Client: The target is a DUF6916 family protein from Agrobacterium: MTLDIATIRASLLQPYVGELFQMVHSPDLAIAVQLKRCSEFPEGKMQGTPRTPFSLEFEAEDETVPPFQWGDFSFFHPDVPAIGPVHVSRILNPTAPTRALFQVVFC
The starting nanobody is: QVKLQESGGGLVQPGESLTLSCAVSVRGFSILLMGWYRQAPGKQREMVASIIESGSASYLDSVKGRFTVSRDNTKNTVKLQMNSLKPEDTAIYYCNALATYDDDYDYYWGQGTQVTVSS

Folding the sequences together gives this model.
């Protein structure tokens, strides 16, 4: 089952901070990631959108991941309907520099 | 259709080993990931290990170096080799698959097998 991207909100994901997801591009590229942060940005809300913008930050469980800076991925967790495909960007991880950190933004 | 059946659980002493096995039957679906979750009494279910078709595996930090997941694509089996078992590993272990039919993904589960580690 897949969540409607237009209806997903930060509150749906907040209970799962700290839990592992599978970040999947294809049958040959799946990365186990921990949801580290779910953040809202009320100041970024665009006119005409009912949703407060938010971001999710996912940290790779393994220290080695394939070298990419961005891509389209879906996220899976047993208790959460599938999210995506969505645009994912690799960002700096100052608190755990040996582990990749991935960001998804919902506007 | 995806069906999973675990075996190999039991009662062992700390430091001993067990091998869990999972027979996987698939009809009409493509399997993206297979793996093992566990649930101890009063705790949330947690991922233990996952493995994709190419054999690339991921592990829960607390089991890294002790547990090894493997899959045999010709026999449709998934195994979890559990070494240096500790009382904290006591749980029901579930084989699982993340699978798709026509681009609709879902998780499929076995019934679970009990692993108990006591002194």
């Amino acid at each position: 089952m897949t969540l409607d991207i237009a209806t997903i909100r930060a509150s749906l994901l907040q209970p799962y901070v700290g839990e592992l997801f599978q970040m999947v591009h294809s049958p040959d590229l799946a990365i186990a990631v921990q949801l580290k942060r779910c953040s809202e940005f009320p100041e970024g809300k665009m006119q005409g959108t009912p949703r407060t913008p938010f971001s999710l930050e996912f940290e790779a469980e393994d220290e080695t991941v394939p070298p990419f800076q961005w891509g389209d991925f879906s996220f899976f967790h047993p208790d959460v309907p599938a999210i995506g495909p969505v645009h994912v960007s690799r960002i700096l991880n100052p608190t755990a520099p040996t582990r990749a950190l991935f960001q998804v933004v919902f506007c | 259709q995806v069906k999973l059946q675990e075996s190999g659980g039991g009662l062992v002493q700390p430091g001993e080993s067990l091998t869990l096995s999972c027979a996987v039957s698939v009809r009409g679906f493509s399997i993206l990931l297979m793996g093992w979750y566990r649930q101890a009494p009063g705790k949330q279910r947690e991922m233990v290990a996952s493995i994709i078709e190419s054999g690339s595996a991921s592990y829960l930090d607390s089991v890294k170096g002790r547990f090894t997941v493997s899959r045999d694509n010709t026999k449709n089996t998934v195994k979890l080799q559990m070494n240096s078992l500790k009382p904290e590993d006591t749980a029901i272990y579930y084989c699982n698959a993340l699978a798709t039919y026509d681009d609709d993904y879902d998780y499929y589960w076995g019934q679970g097998t009990q692993v108990t580690v006591s002194s």

Consultant: All structures and changes in binding here are predictions, not measurements.

Client: What do the nanobody mutations Leu33→Pro, Asp104→Ser and Tyr105→Lys do?

Consultant: They are predicted to destabilize the complex greatly, leaving no reliable pose. Originally, Leu33 rests on target Gln22, Asp104 grazes target Met1, and Tyr105 covers target Phe76 while bonding backbone to backbone with Met1. Proline may distort CDR1, and lysine gives up an aromatic contact, but their effects cannot be separated.

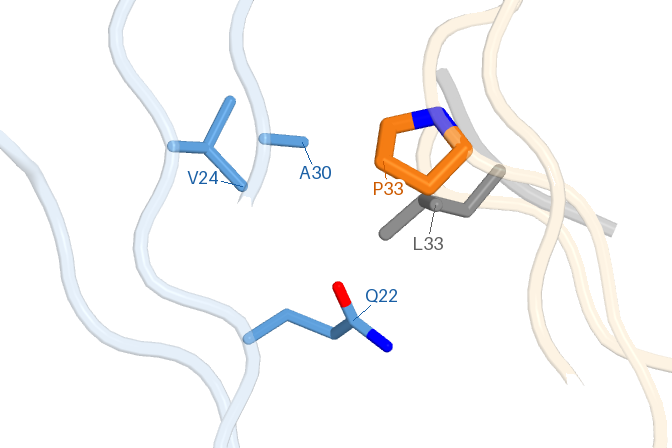
Leu33→Pro near target Gln22, Val24 and Ala30, with the old side chain gray, the new one orange and target residues blue. Throughout, dashed lines are the polar contacts of just the one model drawn; some don't hold up in repeat predictions, and the text doesn't count them.

Client: What about Ser54→Gly?

Consultant: It scores level with the starting design, which remains the current lead. In CDR2, serine makes no lasting contact, and glycine only brushes target Pro27 and Asp28.

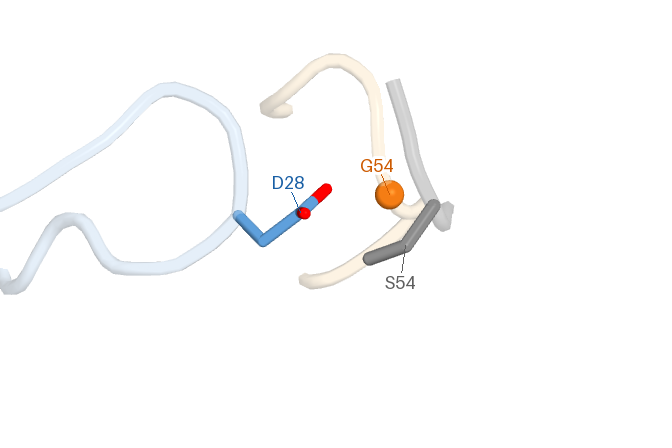
Ser54→Gly beside target Asp28.

Client: And Leu98→Gln?

Consultant: That is expected to reduce affinity sharply. This CDR3 leucine lies against target Phe76, and with glutamine the nanobody cannot be placed confidently. A polar amide probably suits that hydrophobic ring poorly.

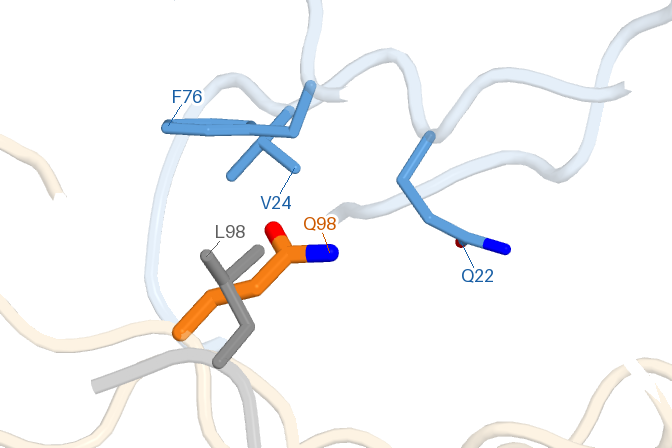
Leu98→Gln near target Gln22, Val24 and Phe76.

Client: How do Leu32→Asn, Asp106→Glu and Tyr107→Ala fare?

Consultant: This candidate scores far below the current lead, and its pose is uncertain. Leu32 normally meets target Val24 and Pro27, Tyr107 spans target Phe76, His77 and Pro78, and Asp106 has no steady partner. Losing hydrophobic surface in two loops could explain the drop.

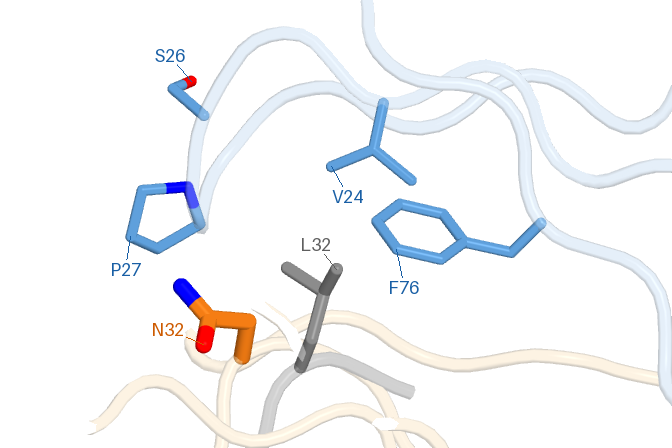
Leu32→Asn near target Val24, Pro27 and Phe76.

Client: What happens with Asp104→Glu?

Consultant: Predicted affinity is essentially unchanged, so aspartate stays. The longer CDR3 side chain skims target Thr2 as well as Met1, while binder Tyr105 loses its backbone hydrogen bond to Met1.

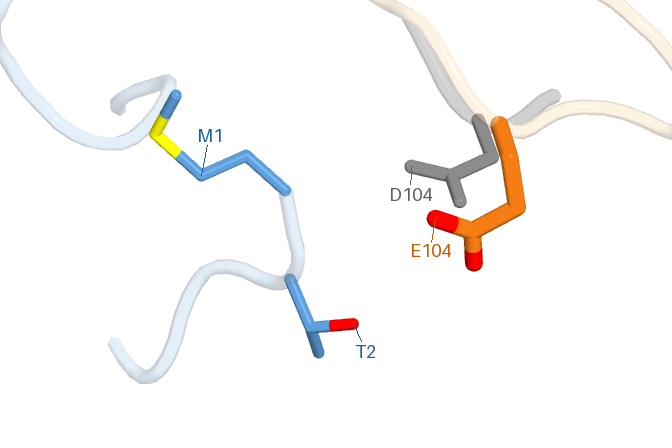
Asp104→Glu beside target Met1 and Thr2.

Client: And Ser58→Asn with Tyr59→Arg?

Consultant: The pair scores about the same and is not kept. In CDR2, Asn58 settles against target Ala32, which serine only grazes. Arg59, like tyrosine, hardly reaches target Glu61 and forms no salt bridge.

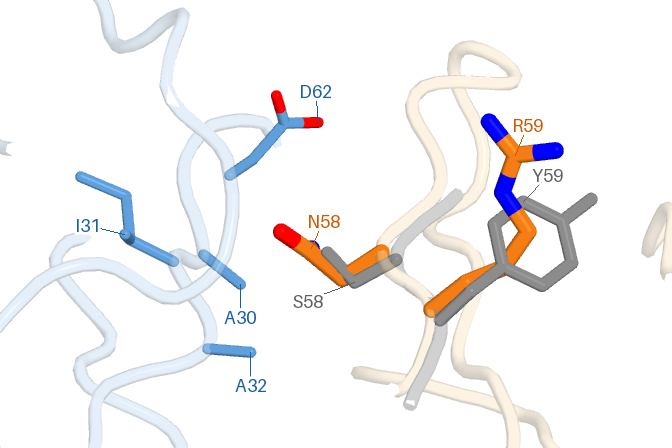
Ser58→Asn and Tyr59→Arg near target Ala32 and Asp62.

Client: What does Leu32→Lys do?

Consultant: It is expected to hurt. Leucine in CDR1 covers target Val24 and Pro27, whereas lysine just brushes Pro27. A charged side chain seems ill suited to this nonpolar patch.

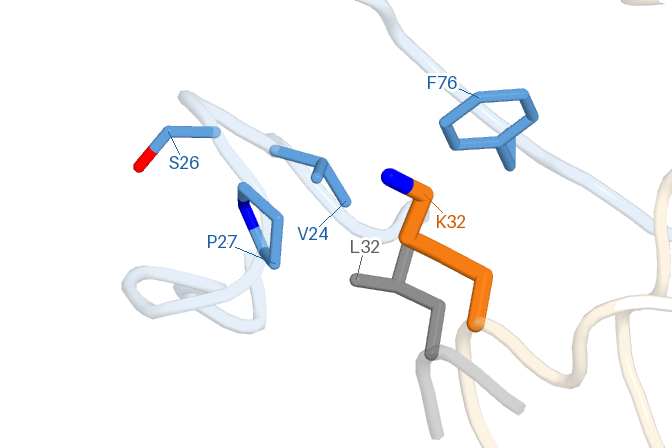
Leu32→Lys near target Val24 and Pro27.

Client: How about Ser56→Met, Ser58→Asn and Tyr107→Asp?

Consultant: Together they are predicted to stabilize the complex, and this candidate becomes the current lead. Met56 reaches hydrophobic target Leu29 and Pro66, where serine has no steady contact. Asn58 goes beyond serine's light touch, hydrogen bonding to the target backbone at Ala30 and Ala32. Asp107 keeps target Pro78 but loses Phe76 and His77. The CDR2 gains plausibly outweigh that loss, though no mutation is isolated.

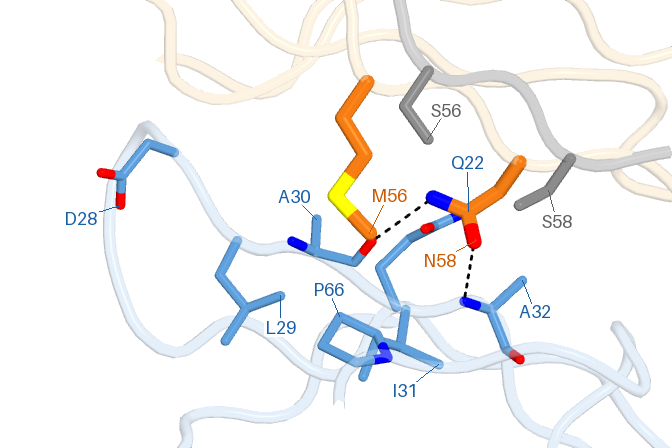
Ser56→Met and Ser58→Asn near target Leu29, Ala30, Ala32 and Pro66.

Client: And Asp107→Thr?

Consultant: It scores below the current lead. Both residues contact target Pro78, so the local contacts do not explain it. The cost may lie elsewhere: binder Leu32 loses target Val24, and binder Met56 loses target Pro66.

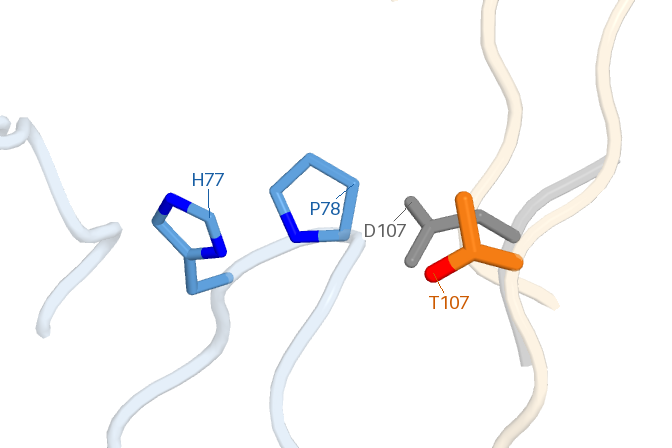
Asp107→Thr beside target His77 and Pro78.

Client: What about Ser50→Phe?

Consultant: It is expected to enhance affinity and is carried forward. This CDR2 serine hydrogen bonds to target Gln22, while phenylalanine spreads across target Gln22, Ala30, Ile31 and Ala32, probably filling space over these strands. Gln22 also gains a hydrogen bond from the binder's framework Tyr37.

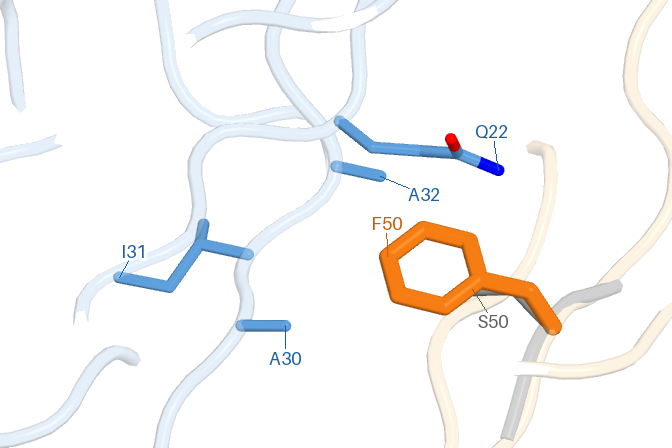
Ser50→Phe near target Gln22, Ala30, Ile31 and Ala32.

Client: How do Leu33→Pro, Glu53→Asp and Asp104→Tyr fare?

Consultant: They are expected to hurt badly, and no dependable pose emerges. In the current lead, Leu33 meets target Gln22, Glu53 skims target Pro27, and Asp104 now hydrogen bonds to target Met1 and Thr2. Tyrosine could disrupt those bonds, and proline is again a suspect.

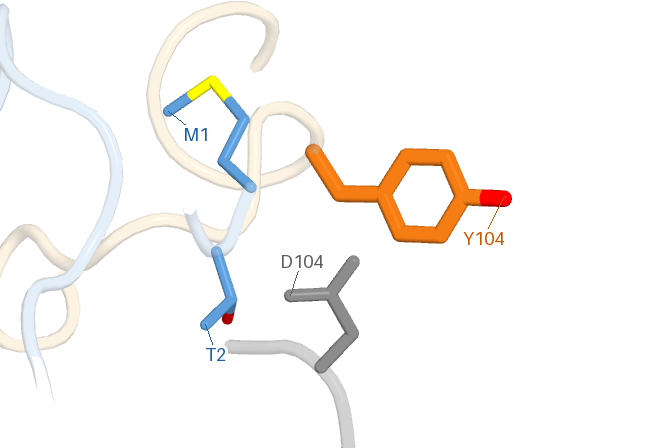
Asp104→Tyr, overlaid on the earlier design's pose, beside target Met1 and Thr2.

Client: And Leu33→Ile with Ser54→Gly?

Consultant: This candidate scores above the current lead and replaces it. Ile33 keeps leucine's contact with target Gln22. Gly54 trades serine's contact with target Asp28 for a backbone hydrogen bond to target Pro27, and binder Ile52 and Glu53 settle onto target Val24 and Pro27, respectively. Glycine may let CDR2 sit closer, but it is neutral alone in the starting design, so the gain may depend on Ile33 or the intervening mutations.

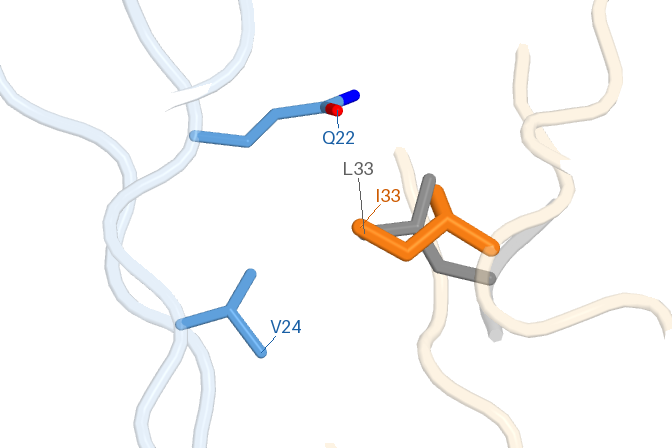
Leu33→Ile near target Gln22 and Val24.

Client: What do Ile33→Val, Glu53→Asp and Gly54→Ser do?

Consultant: They are predicted to destabilize the complex strongly. Val33 still meets target Gln22, and Ser54 keeps the backbone bond to target Pro27, so that bond does not require glycine. However, the shorter Asp53 hardly reaches Pro27, binder Leu32 leaves it, and binder Ile52 leaves target Val24. Looser packing there may be responsible, despite gains elsewhere.

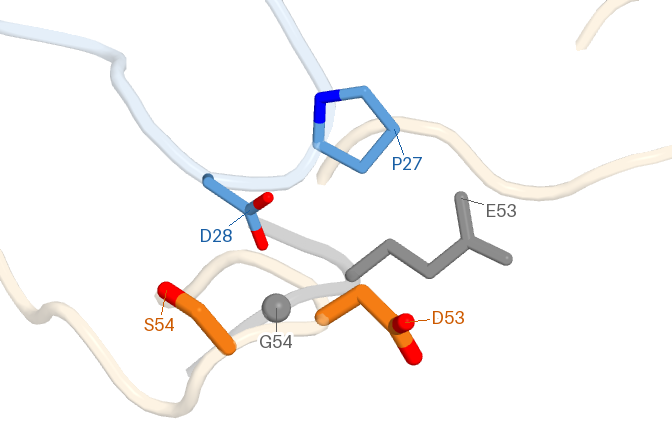
Gly54→Ser and Glu53→Asp beside target Pro27 and Asp28.

Client: How about Ile33→Leu with Phe50→Leu?

Consultant: The pair scores far below the current lead. Both positions still contact target Gln22, but Leu50 lacks the ring's reach to target Ala30 and Ala32. That lost coverage probably matters, though position 33 may contribute.

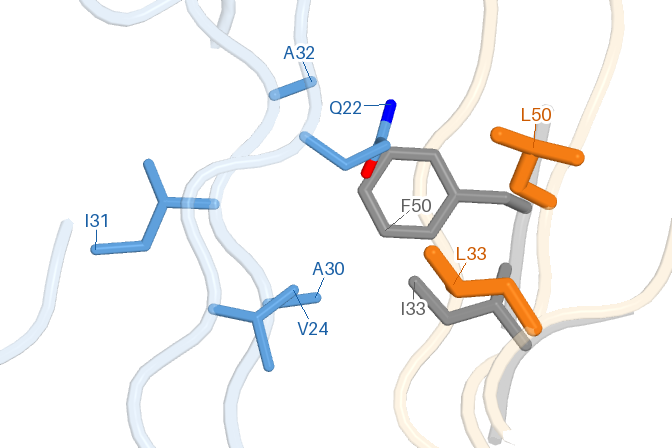
Phe50→Leu and Ile33→Leu near target Gln22, Ala30 and Ala32.

Client: And Asn58→Met, Tyr59→Met and Leu98→Met?

Consultant: These are expected to reduce affinity greatly, with no trustworthy pose. Methionine cannot reproduce Asn58's hydrogen bonds to the target backbone and may fit target Phe76 less well than Leu98. Tyr59 has only a faint contact with target Glu61 to lose.

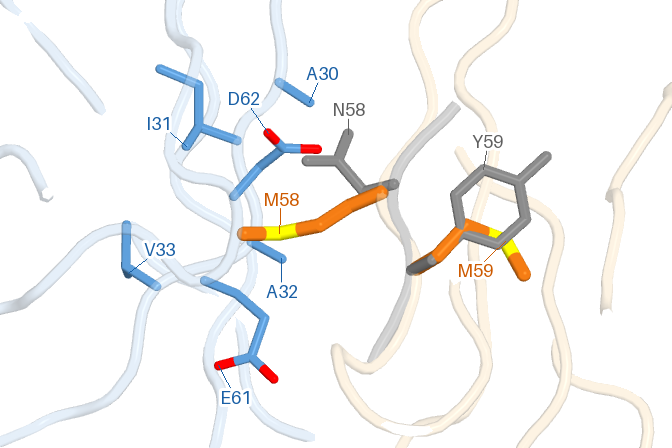
Asn58→Met and Tyr59→Met, overlaid on the earlier design's pose, near target Ala30, Ala32 and Glu61.

Client: What happens with Leu32→Phe?

Consultant: It is predicted to destabilize the complex severely. Leucine rests on target Pro27, but phenylalanine finds no stable partner. Binder Ile33 shifts from target Gln22 to Val24 and Pro27, both of which binder Ile52 loses. The ring appears too bulky for this spot.

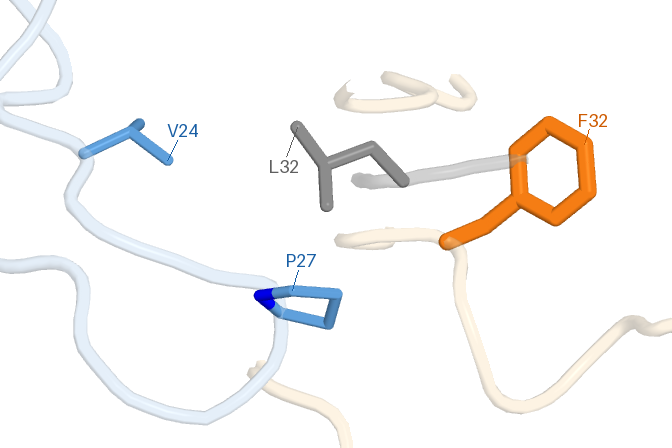
Leu32→Phe near target Val24 and Pro27.

Client: And Phe50→Met with Leu98→Gln?

Consultant: This candidate scores far below the current lead and cannot be placed reliably. It removes the ring covering target Gln22, Ala30 and Ala32, along with the leucine against target Phe76. Leu98→Gln is very damaging alone in the starting design, so methionine's share is unclear.

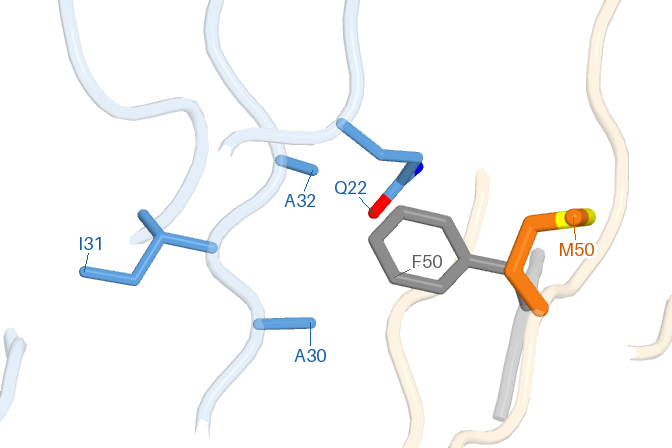
Phe50→Met near target Gln22, Ala30 and Ala32.

Client: Which design comes out best overall?

Consultant: The one carrying Leu33→Ile, Ser50→Phe, Ser54→Gly, Ser56→Met, Ser58→Asn and Tyr107→Asp. It scores far above the start, with a confidently predicted interface.
Its sequence is: QVKLQESGGGLVQPGESLTLSCAVSVRGFSILIMGWYRQAPGKQREMVAFIIEGGMANYLDSVKGRFTVSRDNTKNTVKLQMNSLKPEDTAIYYCNALATYDDDYDDYWGQGTQVTVSS

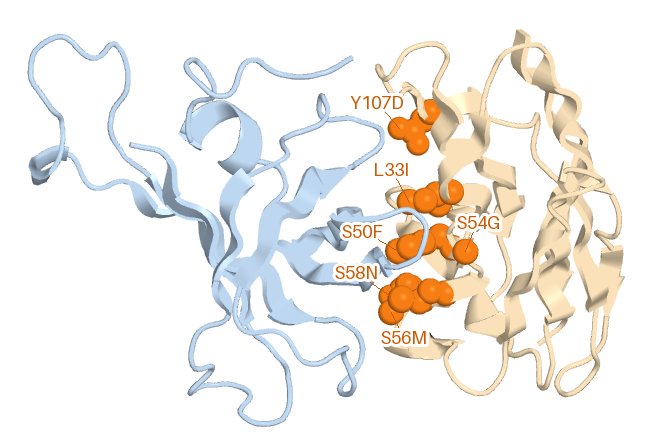
The final complex, with the target pale blue, the binder pale orange and side chains that differ from the start as orange spheres.

Client: What does this target want from a binder?

Consultant: The predictions favor a CDR2 that covers the target's strands, with an aromatic ring at binder position 50 over target Gln22, Ala30 and Ala32. They also favor, though only in combinations, hydrophobic Met56 against target Leu29 and Pro66, Asn58 bonding to the target backbone, and Ile33 paired with Gly54.

Around that core, they favor medium-sized hydrophobic side chains: binder Leu32 on target Pro27 and binder Leu98 on target Phe76. Binder Asp104, Tyr105 and Asp106 hold the target's N-terminus through hydrogen bonds, and aspartate is preferred to threonine at binder position 107, beside target Pro78.

On the binder, they disfavor lysine or phenylalanine at 32 and glutamine at 98. Proline at 33 and replacing the ring at 50 with leucine or methionine also look risky, though that evidence comes only from combined mutations.